# Fitting an antibody around a tryptophan on an Arp2/3 subunit

A tryptophan, with its broad aromatic ring, marks this site on the Arp2/3 complex 41 kDa subunit from Rhabditida. The binder is an antibody Fv. Every structure here is computed, and each verdict on binding is a prediction from the modeled interface, not a measurement.

Target: MVQASVSPPVPHWELGIGSIACHAWNKDRTQIAVSPSNNEIHIFEKSGDCWRSIHILTEHDLLITGIDWAPDTNRIVSCSHDKNAFVWTFDPKQGQWKPELVWIRTKSGSNLCKVVTKRK

Starting design: VH: QVQLQESGPGLVKPSETLSLTCAVSGYPINSRSVLGWIRQPPGKGLEWIGSILSSGTAYYNPSLKSRVTISVDTSKNQFSLKLSSVTAADTAVYYCAGIDERTRSPLNWGQGTLVTVSS VL: QSVLTQPPSVSAAPGQKVTISCSGSSSNIGSNGVSWYQQLPGTAPKRLIYDSSSRPSGIPDRFSGSKSGTSATLGITGLQTGDEADYYCGTDDGDHNLVFGGGTKLEIK

Here is the predicted structure of the unmutated complex.
Amino acid sequence: MVQASVSPPVPHWELGIGSIACHAWNKDRTQIAVSPSNNEIHIFEKSGDCWRSIHILTEHDLLITGIDWAPDTNRIVSCSHDKNAFVWTFDPKQGQWKPELVWIRTKSGSNLCKVVTKRK
Amino acid sequence: QVQLQESGPGLVKPSETLSLTCAVSGYPINSRSVLGWIRQPPGKGLEWIGSILSSGTAYYNPSLKSRVTISVDTSKNQFSLKLSSVTAADTAVYYCAGIDERTRSPLNWGQGTLVTVSS
Amino acid sequence: QSVLTQPPSVSAAPGQKVTISCSGSSSNIGSNGVSWYQQLPGTAPKRLIYDSSSRPSGIPDRFSGSKSGTSATLGITGLQTGDEADYYCGTDDGDHNLVFGGGTKLEIK
């Protein structure tokens, strides 16, 4: 039984979106970032017994291929088939996630949010 | 319409630092902006010097990396180039450019400014 | 020497067609889209083609681009005297470095 070594299960039915291509939990597991197999990232927050969409992040042009949520900095990293990554920082004054562009190296594969996250 | 304009001294002495500024107009430098410098020695081809993202992350031509600094100032809507320890081989037309972030290709080019390295 | 190899010059008569080649490697052209630039005498370069075969708005369809393996080709049909210029290919080398070919001078005659 391997329940303690893995991320919490994604609550698909409670989020009300279609298939989920990738996801990441924040540090306290109070919020989840998910991409429903498109170019969007949806941030959901648990409120009582329900999940509520509180943000939609829309900077990528193509399918999101990875999401990671850095627990120490509370930054989100997203990667896409558009060969770009964004590092997202929450601006509490505006109540919005603000993106910063990062280029992904193409010779090492179009991939890894974890590689971008380790550099940030 | 995005426009870019280089400015700086047209003559630089050997061993000194070449310093150029590019003013961007028609579009504010934002989180998706990628900005670059390209040079062209007289009668020769194009050479990419480096690019900078609005975050301050810069990528430099490995052959120039030890001598190059590119900076961005979003409050002035400008970015700059410094090239240290210049020689006659650094004589060129210097272009600033807006780089298409989706294709990683220069798109908007300044007019270019000739910088001559001479005693 | 240029990372990307282009012929130094090509020539043709008005109304004819030319192709300009750009040869690279698996890490640059093989992994990334190719752009093409026209540089008229005394002017800054202008992007003709991006992503190997796409034309920006305002570029006539007599300019075309293609890529196969580690090589790219710019095609120009219906040559006009105003097409006399230097032509450069460019791409990402796979490691965030932008690289250009050495340039090809197109002479109309």

Numbering runs sequentially along each chain. Binder residues are marked VH or VL, and unmarked residues are the target's. Each candidate is built on, and compared with, the best design so far, called the reference.

## 1. VH position 53

Is VH p.Leu53Ile predicted to compromise binding?

Result: No, binding stays about level. In CDR-H2, leucine packs against Leu101, and the similarly hydrophobic isoleucine also reaches Trp103. Elsewhere, VH Arg32 loses its salt bridge to Asp61, perhaps offsetting the gain. The reference is unchanged.

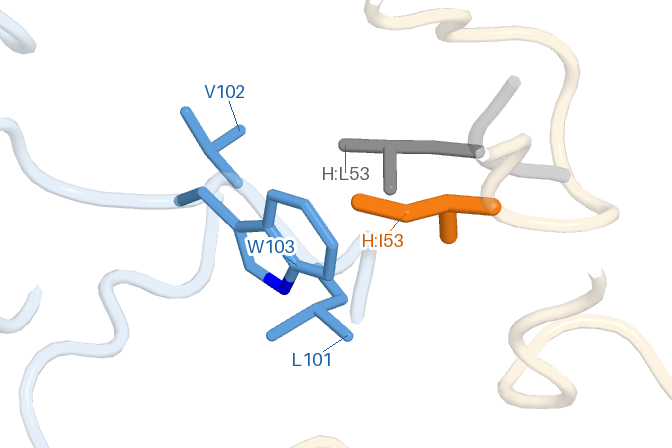
VH p.Leu53Ile beside Leu101, Val102 and Trp103, with the old side chain gray, the new one orange and target residues blue. Dashes in these pictures mark polar contacts in a single prediction; only those that persist from model to model count as bonds in the text.

## 2. VL position 33

Does the VL p.Gly33Ile candidate bind more tightly in the model?

Result: No, about as tightly. This CDR-L1 glycine only grazes Lys83, and the added hydrophobic bulk finds no steady partner. Glycine stays.

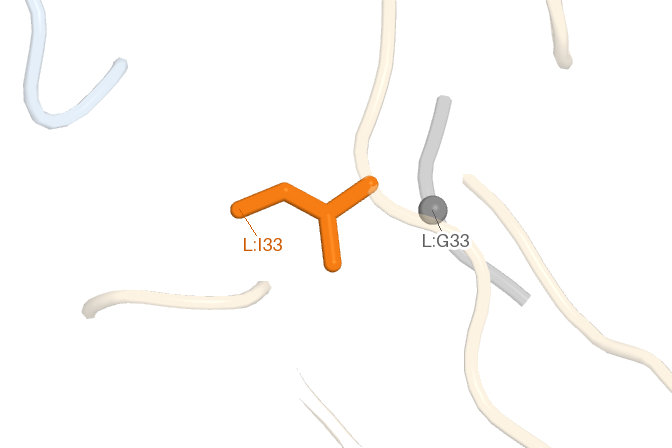
VL p.Gly33Ile, with no target residue near enough to draw.

## 3. VH positions 31, 51 and 53

Is VH p.Ser31Ala/p.Ser51Asp/p.Leu53Ile expected to hold the target more firmly?

Result: No, less firmly. The model cannot place this candidate reliably, and it is dropped. VH Ile53 was tolerated alone, so suspicion falls on the other edits. VH Ser31 merely brushes Pro99 and Leu101, but VH Ser51 lies against Trp103, where burying a charge could be costly.

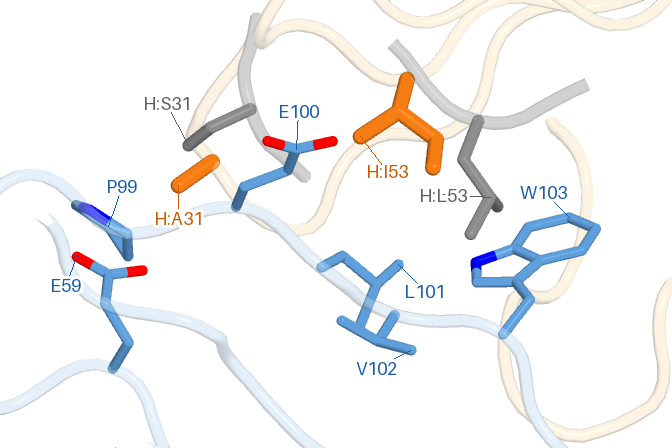
VH p.Ser31Ala/p.Leu53Ile near Pro99, Leu101 and Trp103.

## 4. VL position 31

Does VL p.Ser31Lys improve predicted binding?

Result: No, it is on a par. The CDR-L1 serine skims Thr106. The longer lysine skims the stretch from Thr106 to Gly109, forming no salt bridge. The edit is not kept.

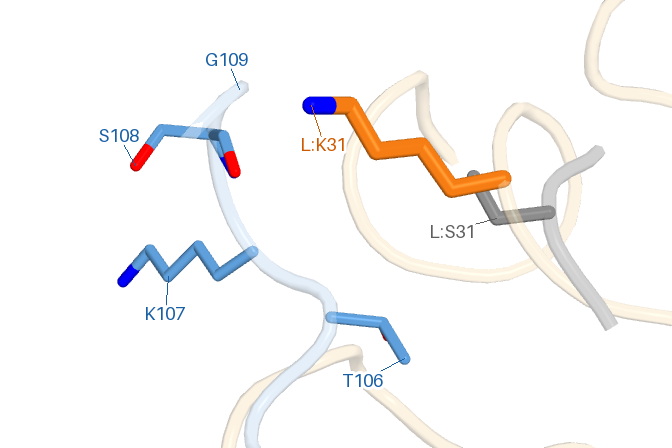
VL p.Ser31Lys alongside Thr106, Lys107, Ser108 and Gly109.

## 5. VH position 32 and VL position 96

Does VH p.Arg32Ile/VL p.His96Tyr make modeled binding better or worse?

Result: Far worse, with no dependable docking. VH Arg32 forms salt bridges with Glu59 and Asp61, which isoleucine cannot do. VL His96 hydrogen-bonds to the backbone of Trp103 and Arg105, where a larger tyrosine may not fit. Either edit could be responsible, and both are discarded.

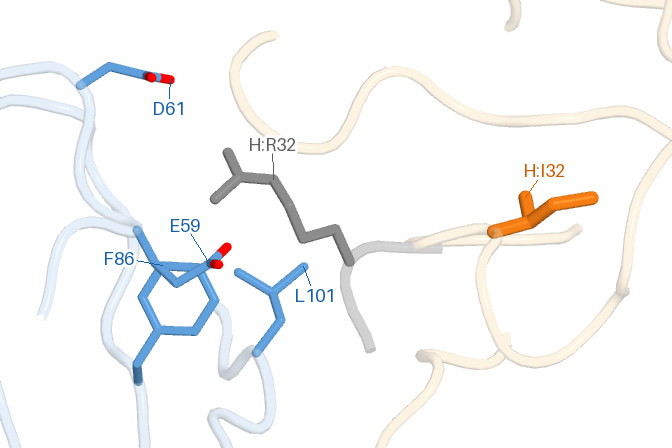
VH p.Arg32Ile, laid onto the earlier design's pose, near Glu59, Asp61 and Phe86.

## 6. VH position 101

Should we expect VH p.Glu101Arg to compromise binding?

Result: No, it strengthens predicted binding. The CDR-H3 glutamate only packs against Leu101. Arginine keeps that contact, forms a salt bridge with Asp61 and hydrogen-bonds to Asn84 and the Glu59 backbone. Positive charge appears to suit this acidic patch, even though VH Arg32 gives up its own bridge to Asp61. This becomes the reference.

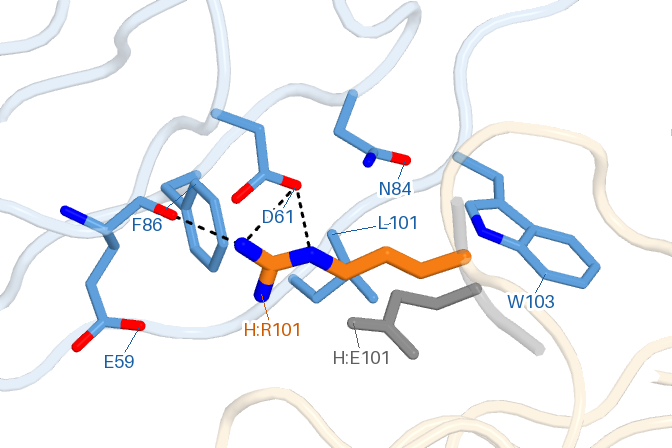
VH p.Glu101Arg among Glu59, Asp61, Asn84 and Leu101.

## 7. VH position 59

Is the VH p.Tyr59Leu candidate predicted to bind more tightly?

Result: No, about as tightly. Both side chains rest on Trp103, so an aromatic ring seems optional here in CDR-H2. VH Ser31 gains hydrogen bonds to the Pro99 and Leu101 backbone, while VH Val34 and VH Ile99 slip off Trp103. The reference stands.

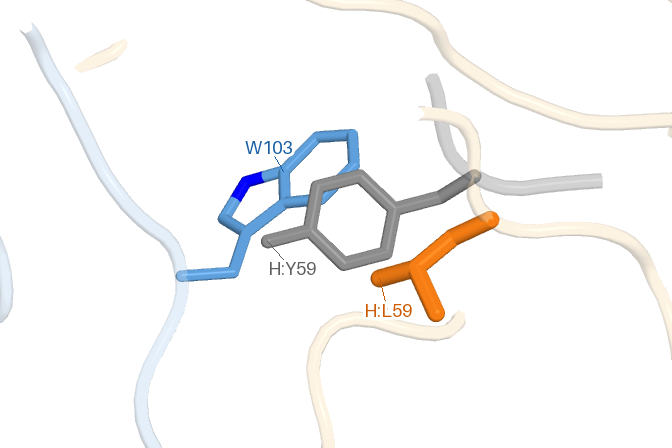
VH p.Tyr59Leu beside Trp103.

## 8. VH positions 34 and 59

Does VH p.Val34Ile/p.Tyr59Leu leave the target more firmly bound in the model?

Result: Yes, more firmly. In CDR-H1, valine touches only Trp103, whereas isoleucine, one carbon larger, spans Leu101 and Trp103. VH Leu59 again lies on Trp103, and the VH Ser31 bonds reappear. Since the leucine alone was neutral, the isoleucine probably makes the difference, perhaps with its help. Both edits carry forward.

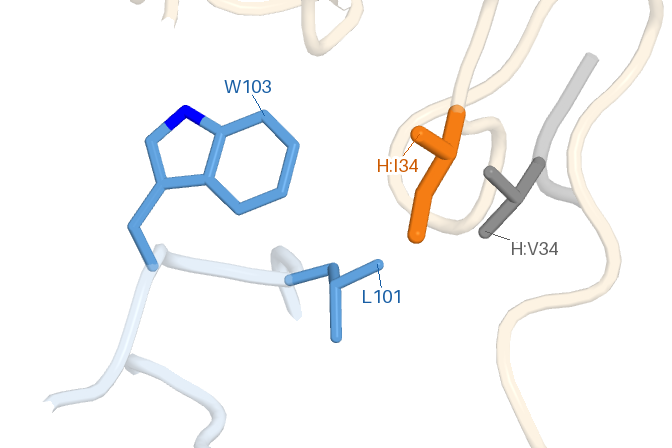
VH p.Val34Ile next to Leu101 and Trp103.

## 9. VH position 55

Is predicted binding improved by VH p.Ser55Leu?

Result: No, it declines. Serine and leucine alike hardly reach Glu100, and VH Ile34 loses its packing on Trp103. A hydrophobic group beside a carboxylate probably offers little in return. Serine stays.

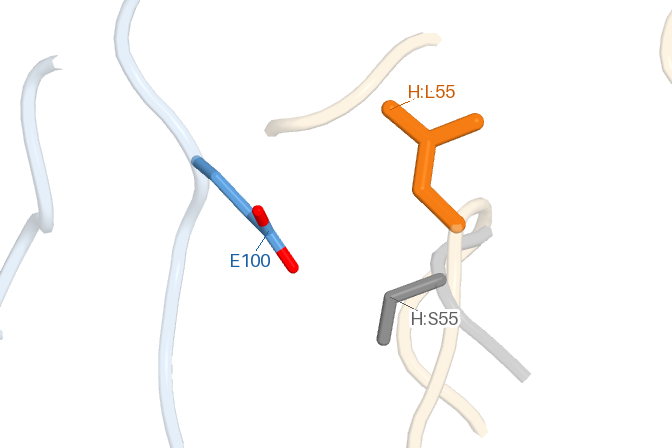
VH p.Ser55Leu near Glu100.

## 10. VH position 33 and VL position 96

Is binding computed to be better or worse with VH p.Ser33Thr/VL p.His96Pro?

Result: Better. Neither residue at VH 33 makes steady contact. VL His96, by now packed against Ile104 and bonded to its backbone, yields to a proline that only grazes Trp103 and Ile104. However, VL Gly94 regains backbone hydrogen bonds with Thr106 and Lys107. Proline may stiffen CDR-L3 helpfully, though neither edit is tested alone. Both join the reference.

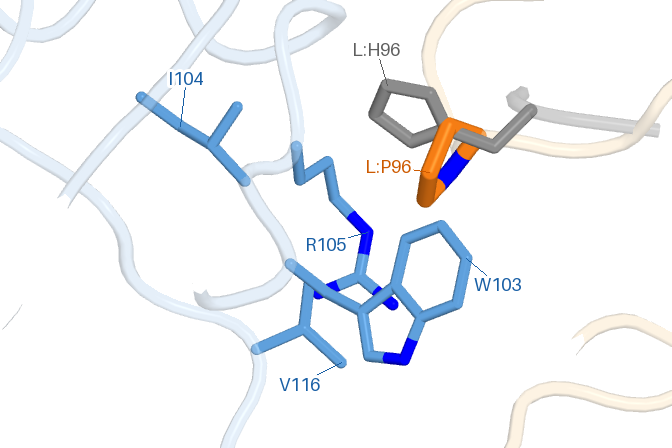
VL p.His96Pro near Trp103, Ile104 and Arg105.

## 11. VH positions 35, 55 and 57

Does VH p.Leu35Trp/p.Ser55Asp/p.Thr57Ser compromise modeled binding?

Result: No, it strengthens it. VH 35 has no steady target contact before or after. VH Ser57 keeps threonine's backbone hydrogen bond to Trp103 and trades packing for a further hydrogen bond. VH Asp55 sits near the like-charged Glu100, normally a liability. The contacts do not clearly explain the gain, and all three edits are kept.

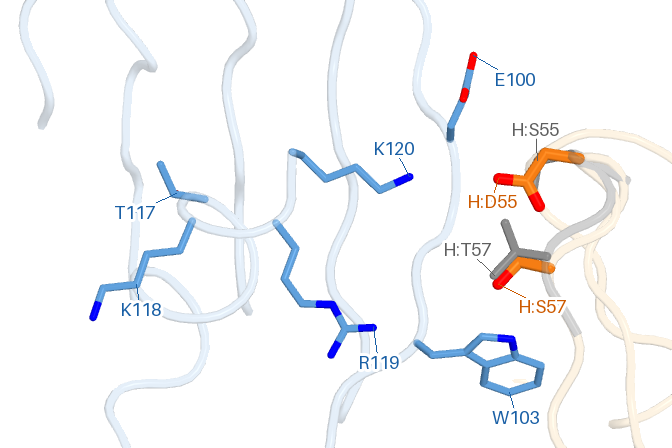
VH p.Ser55Asp/p.Thr57Ser with Glu100 and Trp103.

## 12. VH positions 52 and 102

Is the VH p.Ile52Tyr/p.Arg102Thr candidate expected to bind more tightly?

Result: No, far less tightly, and its placement is uncertain. VH Ile52 only brushes Trp103, and VH Arg102 skims Asp82, Lys83 and Asn84, so lost contacts explain little. Tyrosine might distort CDR-H2, or the charge near Asp82 might be missed. Neither edit survives.

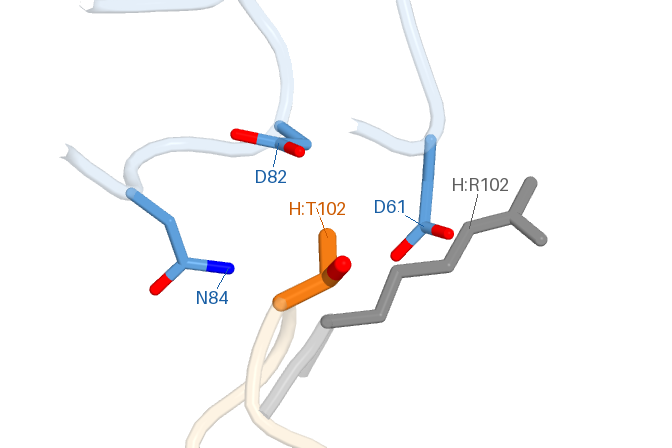
VH p.Arg102Thr near Asp61, Asp82 and Asn84.

## 13. VH position 33 and VL position 94

Would VH p.Thr33Ala/VL p.Gly94Arg give a firmer predicted hold?

Result: No, a far weaker one, with no trustworthy pose. VH Thr33 scarcely meets Leu101, while VL Gly94 pairs backbone to backbone with Thr106 and Lys107. Arginine could crowd that pairing and repel nearby lysines, although the alanine may contribute too. The reference holds.

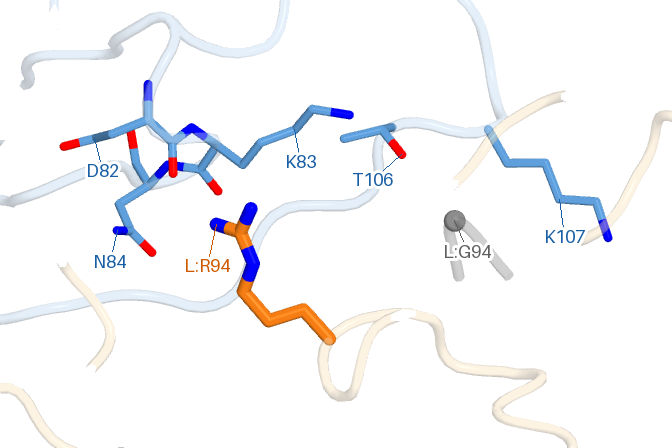
VL p.Gly94Arg, laid onto the earlier design's pose, near Lys83, Thr106 and Lys107.

## 14. VH position 32 and VL position 32

Does modeled binding improve with VH p.Arg32Trp/VL p.Asn32Thr?

Result: No, it declines sharply. Tryptophan gives up arginine's salt bridge with Glu59 to lie along Pro99, Glu100 and Leu101, and neighboring VH Ser31 loses its hydrogen bonds there. The shorter threonine loses asparagine's hydrogen bond to Lys83. New packing apparently cannot replace these polar links, and the pair is dropped.

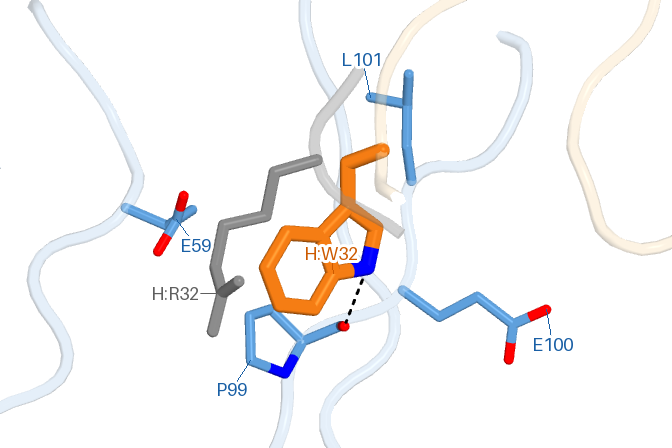
VH p.Arg32Trp among Glu59, Pro99, Glu100 and Leu101.

## 15. VH position 101 and VL position 95

Is predicted binding better or worse after VH p.Arg101Ile/VL p.Asp95Ser?

Result: Worse. Isoleucine keeps the backbone bond to Asn84 and packs on Leu101, but forfeits salt bridges with Glu59 and Asp61. Serine forfeits those with Arg105 and Lys107. VH Arg102 picks up Asp61, apparently too little to compensate. Neither edit is adopted.

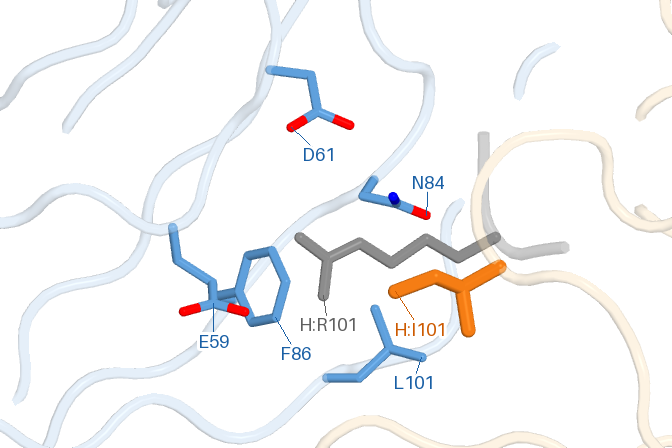
VH p.Arg101Ile near Glu59, Asp61, Asn84 and Leu101.

## What the predictions favor

Candidate 11 is the overall best, carrying VH p.Ser33Thr/p.Val34Ile/p.Leu35Trp/p.Ser55Asp/p.Thr57Ser/p.Tyr59Leu/p.Glu101Arg and VL p.His96Pro. It is predicted to bind far better than the start, though its modeled interface is only moderately certain.

Final design: VH: QVQLQESGPGLVKPSETLSLTCAVSGYPINSRTIWGWIRQPPGKGLEWIGSILSDGSALYNPSLKSRVTISVDTSKNQFSLKLSSVTAADTAVYYCAGIDRRTRSPLNWGQGTLVTVSS VL: QSVLTQPPSVSAAPGQKVTISCSGSSSNIGSNGVSWYQQLPGTAPKRLIYDSSSRPSGIPDRFSGSKSGTSATLGITGLQTGDEADYYCGTDDGDPNLVFGGGTKLEIK

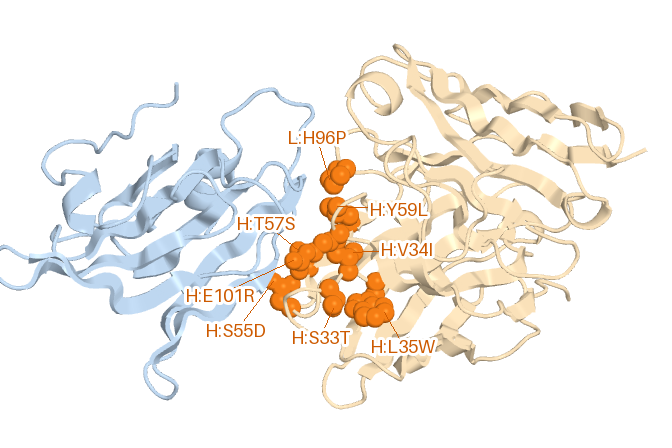
The final complex, with the target pale blue, the binder pale orange and side chains that differ from the start as orange spheres.

The predictions favor a hydrophobic cradle for Leu101 and Trp103, built from VH Ile34, VH Leu53 and VH Leu59, with small serines at VH 51 and VH 57. Around it they favor matched charges: arginines at VH 32 and VH 101 for the Glu59 and Asp61 patch, and aspartate at VL 95 for Arg105 and Lys107. Hydrogen bonds complete the interface, from VH Ser31 and VL Gly94 to the target's backbone, VL Asn32 to Lys83, and VH Arg104 to Lys83 and Asn84.

Leucine at VH 55 is disfavored. So, on the less certain evidence of combined edits, are charge at VH 51, bulk at VL 94 and uncharged replacements for the salt-bridging residues.